Scientist: The target is a bacterial plasmid stabilization protein, and the starting binder is a nanobody; residues are numbered sequentially along each chain.
Target sequence: MKVRLEMTRPALKDLARLDRITRERVVAALERLTQHPETVDLKKLEGTTDIWRYRVGDWRVILRFDREKGILYVLHVKHRREAYRG
Starting nanobody sequence: QVQLVESGGGLVQAGDSLRLSCAASGRSVSRLSVAWFRQAPGKEREFVAAISGSGTITYYADSVRGRFTISKDNAKNTVNLRMNSLKSEDTAIYYCAAGDRRFAVYPDDEDEYDYWGQGTQVTVSS

Here is the predicted structure of the unmutated complex.
Amino acid sequence: MKVRLEMTRPALKDLARLDRITRERVVAALERLTQHPETVDLKKLEGTTDIWRYRVGDWRVILRFDREKGILYVLHVKHRREAYRG
Amino acid sequence: QVQLVESGGGLVQAGDSLRLSCAASGRSVSRLSVAWFRQAPGKEREFVAAISGSGTITYYADSVRGRFTISKDNAKNTVNLRMNSLKSEDTAIYYCAAGDRRFAVYPDDEDEYDYWGQGTQVTVSS
């Protein structure tokens, strides 16, 4: 099943704060996730029903999967040192 | 040169659905970030929805989330906006806009988009 991504406003703000090269890398990784989800480092977070973490180098993309709509919502893009702070 | 032409506007009743189309020429929509904006009478133009070059990453204004769906048709070189559960406050001229980057980090910023259509009127009566 092909997965659609929907950005949230916090995730867009996170992307805007990255330097250009890092931002382009993360955007490319988001595209890869939508087209080849089997090839990416995606892990469901323990203790949640629908929160996933996608690892892109030192960065963590935090996602919520809506099974009913088949949509992954991009919640945050955080450095690995910050990814677990809420 | 990129040219955009919107179509599909019209007069509908509250609760109805409508589908807008934005036909692009001069470049493949797969190379463009595309957004819909709208302007109601007496108001500033506001962002509605945006879609990446690949067609797989989207963003919506809060006022339309869950009701509107933006999508691409690469074969027809169009970007579409399906509008469900229309309300009188959705009455506006709808504009298609496109930028050369495949992903707009500030999708609600009009400065992200270099090419604009002339708009199509949507009127929702109660």
Structures and binding outcomes alike are computed here, estimated from how favorable each predicted interface looks, and nothing has been measured. The first design is T58A, in CDR2. What does Thr58 do before the change?

Colleague: The backbone of Thr58 hydrogen-bonds with the backbone of the target's Leu5 and Met7, both on strands, and its side chain adds a hydrogen bond to the backbone of Leu5. With alanine there, the design is about as good a predicted binder as the start, so the start remains the working design. Ala58 keeps the backbone pairing and loses only the side-chain bond. That suggests the side chain's contribution is small beside that of the backbone.

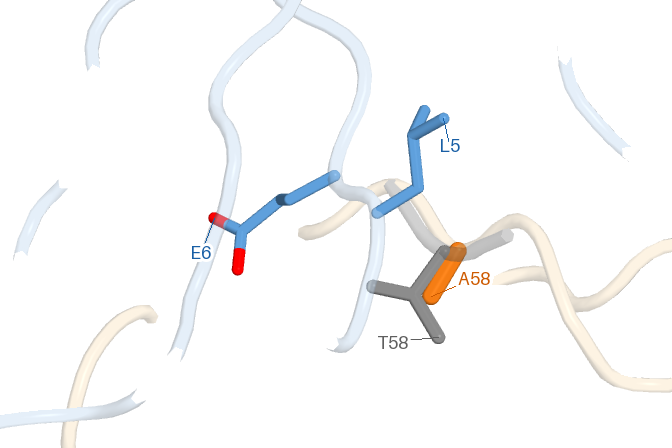
T58A, with the old side chain in gray, the new one in orange and the target's Leu5 and Glu6 in blue. Dashes in these pictures mark polar contacts in a single prediction; the text follows the consensus of the predictions, so the two can differ.

Scientist: Next is V105D, in CDR3. What is Val105 next to?

Colleague: It lies against two helix residues of the target, Ala16 and Arg23. The design is a poorer predicted binder, and valine stays. Asp105 does form a salt bridge with Arg23, but its contact with Ala16 is gone. Elsewhere, the binder's Tyr59 loses its hydrogen bond to Arg9, and its Phe103 loses Leu15. A likely reason is that a charged side chain suits the nonpolar part of this site badly, and one salt bridge doesn't make up for it.

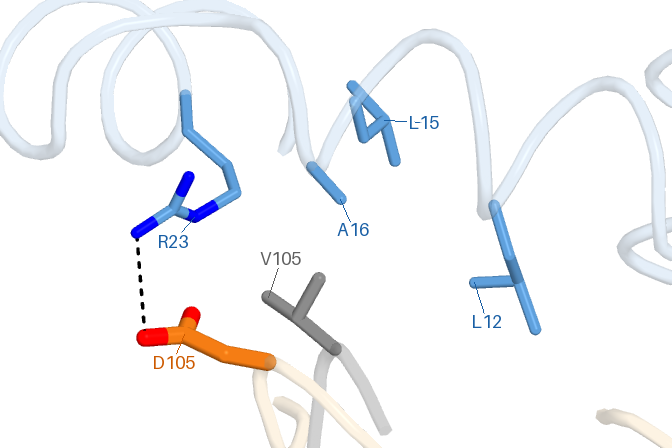
V105D beside the target's Leu12, Leu15, Ala16 and Arg23.

Scientist: Then I57N, back in CDR2. Isoleucine becomes a polar side chain of similar size. What surrounds it?

Colleague: Ile57 sits among the target's Leu5, Met7, Leu30 and Glu31, so its surroundings are mostly greasy. This replacement makes a far poorer predicted binder, and it is dropped. The model doesn't place the variant reliably enough for its new contacts to be read. The inference is simply that a polar amide is a poor substitute for a hydrocarbon side chain among leucines and a methionine.

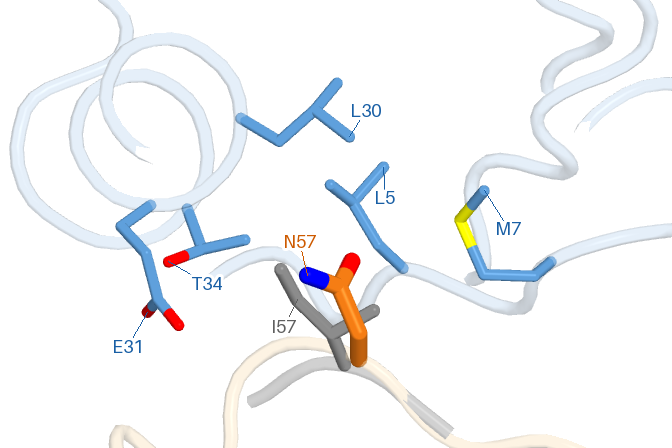
I57N laid onto the earlier design's pose, with the target's Leu5, Met7, Leu30, Glu31 and Thr34.

Scientist: V105G returns to CDR3 and removes the side chain altogether. Starting again from valine against Ala16 and Arg23, how does it do?

Colleague: It is a poorer predicted binder, so Val105 stays. Gly105 has no lasting contact with the target. Two salt bridges appear elsewhere, from the binder's Asp62 to Arg9 and from its Arg101 to Glu24. Against that, Tyr59 loses its hydrogen bond to Arg9, and Phe103 loses Met7 and Leu15. Losing valine's nonpolar surface probably matters, and the new salt bridges don't offset it in the prediction.

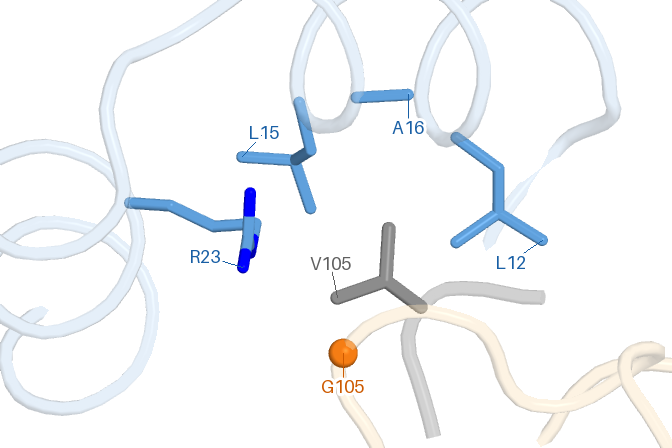
V105G beside the target's Leu12, Leu15, Ala16 and Arg23.

Scientist: The next design is D108P, also in CDR3. Does Asp108 have a partner?

Colleague: Yes, it makes a salt bridge with the target's Arg9. Even so, the replacement leaves predicted binding about level, and the working design keeps its aspartate. Pro108 has no lasting contact of its own. Tyr59 also loses its hydrogen bond to Arg9, Phe103 loses Leu15, and Val105 loses Ala16. The salt bridge seems to be worth little here, though the contacts don't show what compensates for so many losses.

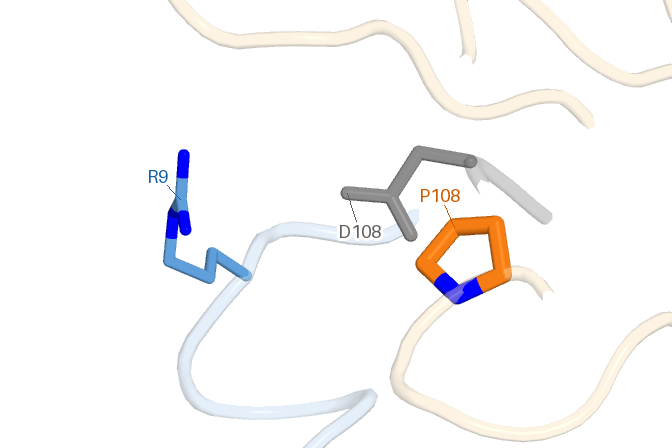
D108P beside the target's Arg9.

Scientist: Now Y59Q, in CDR2. What would glutamine have to replace?

Colleague: A good deal: Tyr59 lies across Met7, Thr8, Arg9 and Leu12 of the target and hydrogen-bonds to Arg9. The design is a far poorer predicted binder, and tyrosine is retained. Gln59 only grazes Met7 and Leu12. The likely loss is the broad aromatic ring, which a slimmer, polar side chain can't replace.

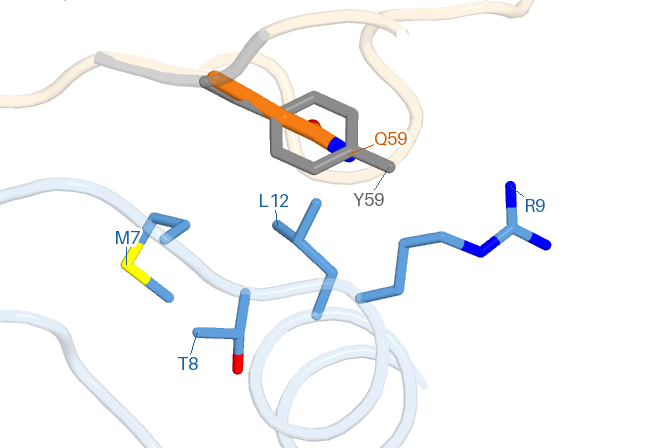
Y59Q beside the target's Met7, Thr8, Arg9 and Leu12.

Scientist: S52K is also in CDR2. It puts a long, positively charged side chain near the target's Glu31. What does Ser52 do there now?

Colleague: Very little; it makes only a marginal contact with Glu31. Opposite charges might suggest a gain, yet this is a far poorer predicted binder, and Ser52 stays. Lys52 settles into no lasting contact with the target, not even with Glu31. The contacts show a missed salt bridge, but they don't explain so large a drop.

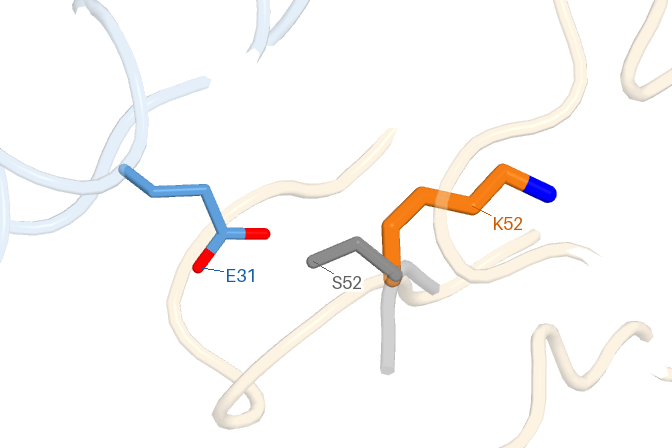
S52K beside the target's Glu31.

Scientist: F103L swaps an aromatic side chain in CDR3 for a smaller, still greasy one. Which residues does the phenylalanine reach?

Colleague: It reaches four nonpolar target residues: Met7, Leu12, Leu15 and Val27. The leucine version is a poorer predicted binder, so Phe103 remains. Leu103 keeps only Val27. Being nonpolar isn't enough by itself, it seems; the size of the aromatic ring probably counts too.

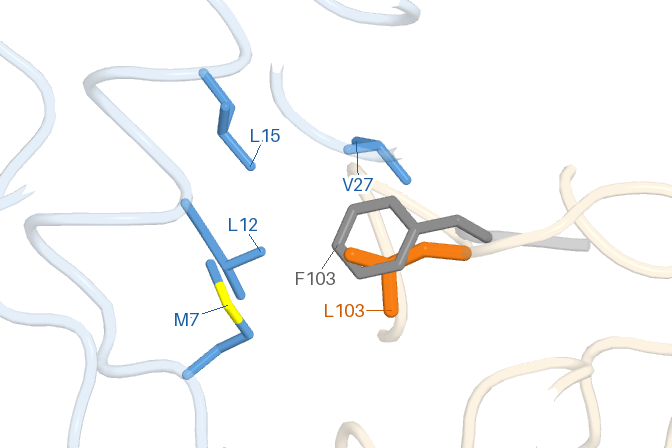
F103L beside the target's Met7, Leu12, Leu15 and Val27.

Scientist: Next door is A104L, which enlarges a small CDR3 side chain. Does Ala104 touch the target?

Colleague: Not in any lasting way. With leucine, the design is a better predicted binder, and A104L is carried forward into the working design. Leu104 just brushes the target's Leu12, while the neighboring Phe103 loses Met7. Those contacts don't account for the gain, so its cause stays open.

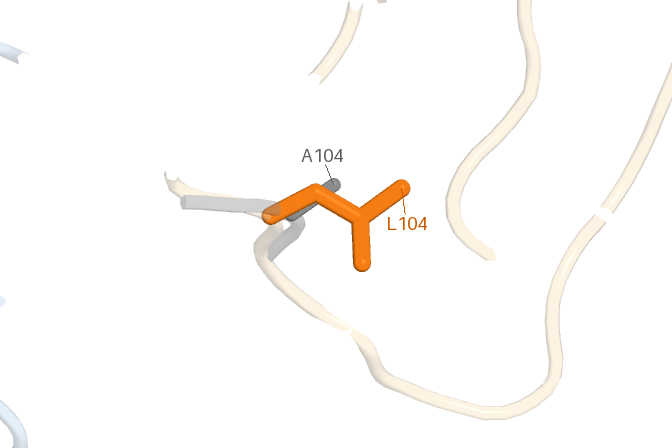
A104L, with no target residue close enough to be drawn.

Scientist: With Leu104 in place, the next design is S52R. Ser52 still has only its faint contact with Glu31. Does arginine find the acid?

Colleague: It does, and the design is still a far poorer predicted binder, so serine stays. Arg52 forms a salt bridge with Glu31, and the binder's Ser54 gains a hydrogen bond to Gln35. On paper both look favorable. Since lysine fares just as badly here, a long, charged side chain may be too much for this spot, whether or not it finds Glu31.

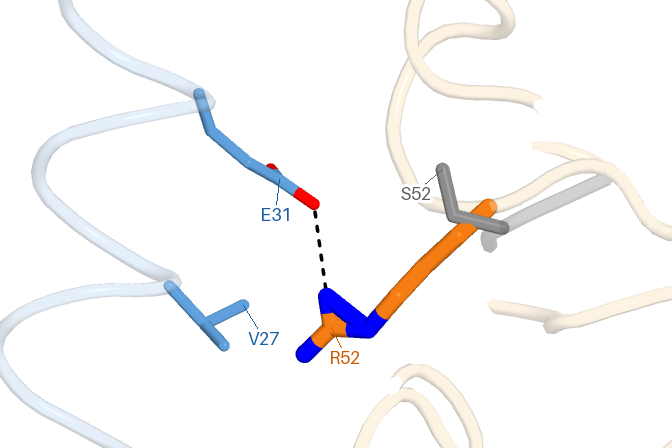
S52R beside the target's Val27 and Glu31.

Scientist: S54N is two positions along in CDR2. What is Ser54's role in the working design?

Colleague: It hydrogen-bonds to Glu31. The replacement makes no real difference to predicted binding, and Ser54 is kept. Asn54 hydrogen-bonds to Thr34 instead. Phe103 regains Met7, while Ile57 loses its contact with Glu31. One polar contact replaces another, which fits an even result.

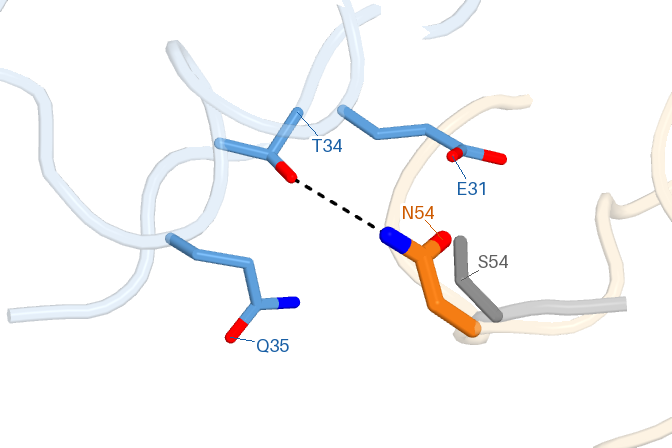
S54N beside the target's Glu31, Thr34 and Gln35.

Scientist: Y59F keeps the ring and removes the hydroxyl. What is Tyr59 touching at this stage?

Colleague: It lies against Met7, Thr8, Arg9 and Leu12, with no hydrogen bond to Arg9 in this version of the model. Phenylalanine is roughly an equal as a predicted binder, so tyrosine stays. Phe59 still covers Met7, Arg9 and Leu12 and gives up only Thr8. Set beside the glutamine design, this suggests that the ring matters more than the hydroxyl.

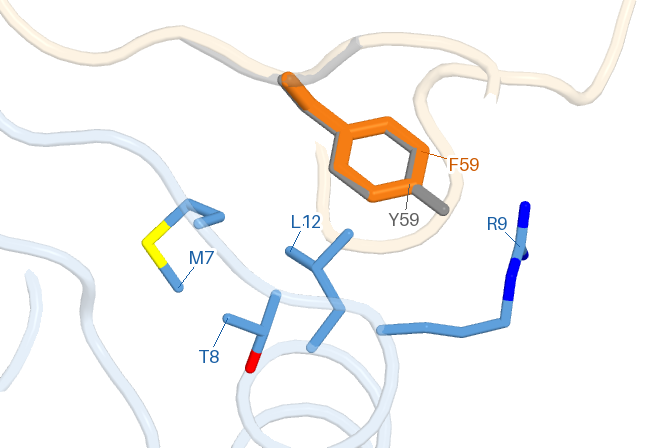
Y59F beside the target's Met7, Thr8, Arg9 and Leu12.

Scientist: S52N tries a polar, uncharged side chain where Ser52 grazes Glu31. What happens?

Colleague: It is a better predicted binder, and S52N joins A104L in the working design. Asn52 makes a hydrogen bond to Glu31. The likely reason is that asparagine is long enough to reach the acid, yet shorter than lysine or arginine and free of their charge.

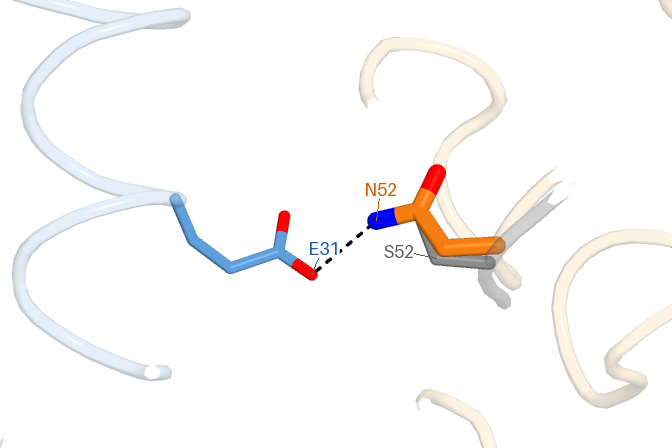
S52N beside the target's Glu31.

Scientist: Y59H puts a smaller, more polar ring at 59. What does the tyrosine hold now?

Colleague: In the updated working design, it contacts Met7, Thr8 and Leu12 and hydrogen-bonds to Arg9. Histidine brings no clear change in predicted binding, and Tyr59 is retained. His59 rests against Leu12, and its side chain hydrogen-bonds to the backbone of Met7. It is still an aromatic ring, which may be why it holds up where glutamine doesn't.

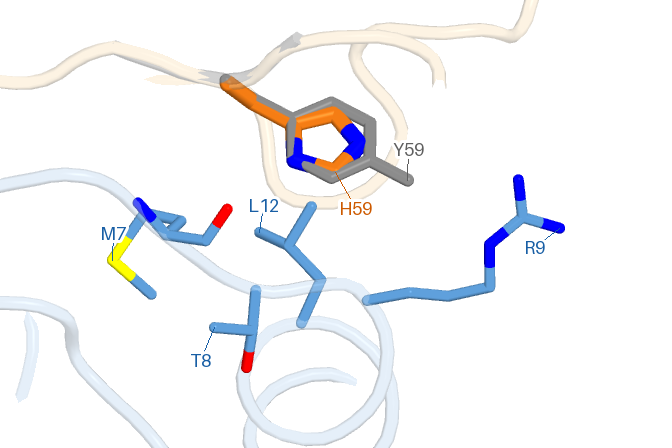
Y59H beside the target's Met7, Thr8, Arg9 and Leu12.

Scientist: V105D comes up again, this time with Leu104 and Asn52 present. Are Val105's surroundings the same?

Colleague: Nearly: it now touches Leu15 as well as Ala16 and Arg23. The design is a far poorer predicted binder, a larger drop than in the original background, and Val105 stays. Asp105 again pairs with Arg23 in a salt bridge, and it loses both Leu15 and Ala16. As before, the charge appears to cost more in nonpolar contact than the salt bridge returns.

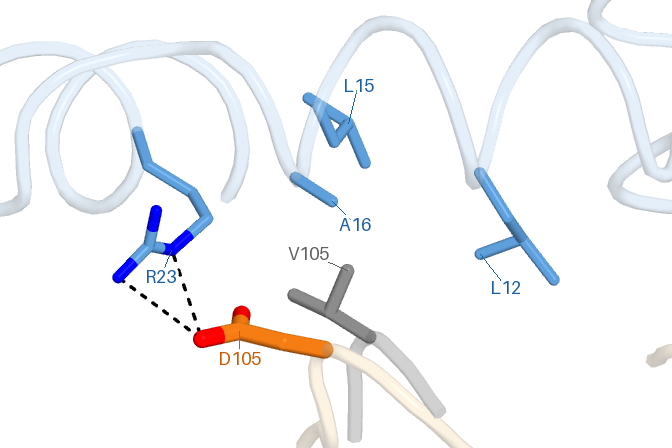
V105D in the updated working design, beside the target's Leu12, Leu15, Ala16 and Arg23.

Scientist: D111N removes a negative charge from an acidic stretch of CDR3. Does Asp111 contact the target?

Colleague: No, nothing lasting. The replacement is a better predicted binder, and D111N is carried forward with A104L and S52N. Asn111 has no lasting contact either, so the interface offers no explanation for the gain.

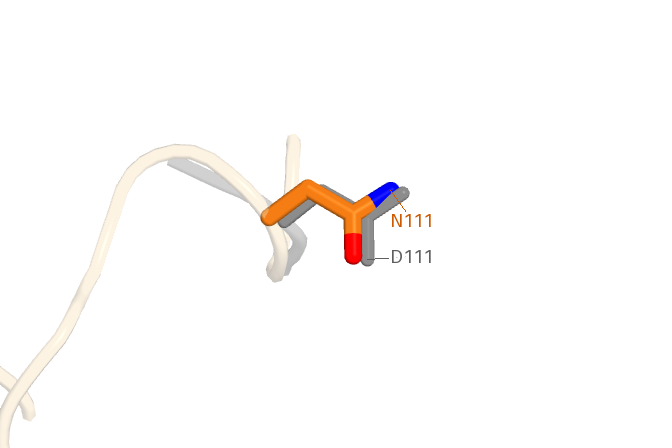
D111N, with no target residue close enough to be drawn.

Scientist: F103V takes the CDR3 phenylalanine down to a small, branched side chain. What does Phe103 touch in the current working design?

Colleague: Leu15 and Val27. Valine makes a poorer predicted binder, so Phe103 stays. Val103 keeps Val27 but loses Leu15. Around it, Ser54 gains a hydrogen bond to Gln35, and Tyr106 gains both a hydrogen bond and packing with Arg23. Meanwhile Tyr59 loses Thr8, and Val105 loses Leu15 and Ala16. The smaller side chain probably fills the nonpolar site less well.

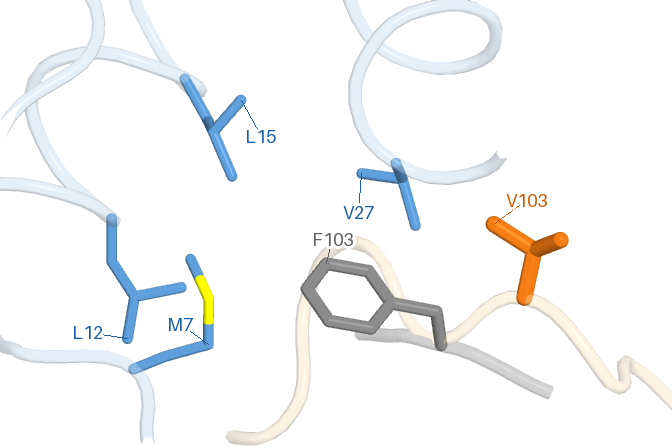
F103V beside the target's Met7, Leu12, Leu15 and Val27.

Scientist: And F103I, which is a little larger than valine, against the same Leu15 and Val27?

Colleague: Also a poorer predicted binder, and phenylalanine is kept. Ile103 touches Val27 and Ala28 but not Leu15. Ser54 gains a hydrogen bond to Gln35, Tyr106 gains one to Arg23, and Thr56 picks up Lys2. Tyr59 again loses Thr8, and Val105 loses Leu15 and Ala16. Leucine, valine and isoleucine all fall short, which points to the aromatic ring.

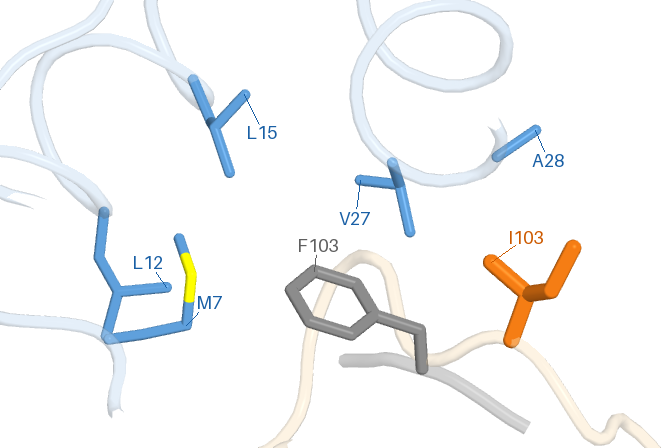
F103I beside the target's Met7, Leu12, Leu15, Val27 and Ala28.

Scientist: So which design is the overall best?

Colleague: The one carrying A104L, S52N and D111N, which is a far better predicted binder than the start.
Final nanobody sequence: QVQLVESGGGLVQAGDSLRLSCAASGRSVSRLSVAWFRQAPGKEREFVAAINGSGTITYYADSVRGRFTISKDNAKNTVNLRMNSLKSEDTAIYYCAAGDRRFLVYPDDENEYDYWGQGTQVTVSS

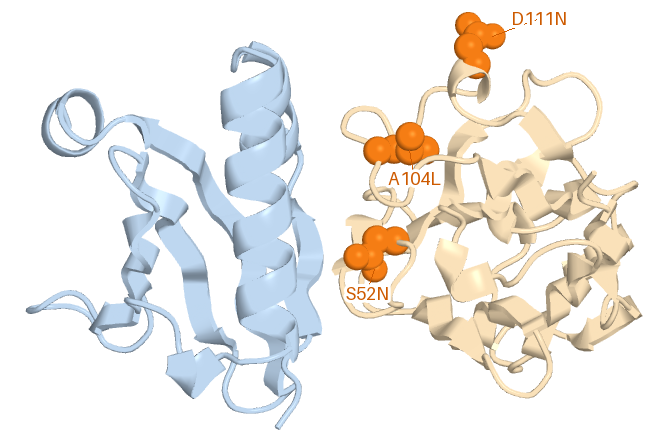
The whole final complex, with the target in pale blue, the binder in pale orange and the side chains that differ from the start as orange spheres.

Scientist: What does this target want from a binder?

Colleague: The predictions favor a greasy center with modest polar contacts around it. In CDR2, Ile57 should stay nonpolar to sit among Leu5, Met7 and Leu30. Position 59 needs an aromatic ring over Met7 and Leu12: tyrosine, phenylalanine and histidine come out about even, and glutamine fails badly. In CDR3, position 103 favors phenylalanine over smaller nonpolar side chains. Position 105 favors valine near Ala16 and Arg23; avoid aspartate, despite its salt bridge, and glycine.

Scientist: And the polar positions?

Colleague: At 52, facing Glu31, the predictions favor asparagine over serine, and lysine and arginine are to be avoided. An available salt bridge is no guarantee of a gain. Position 54 accepts serine or asparagine, and 108 tolerates losing its acid. At 58, the backbone pairing with Leu5 and Met7 matters more than the side chain. Thr56, which bonds with Leu5 and Thr34, and Arg65, which forms a salt bridge with Glu6, are part of the final interface but were never varied, so their importance is untested. Leu104 and Asn111 are favored too, for reasons the contacts don't reveal.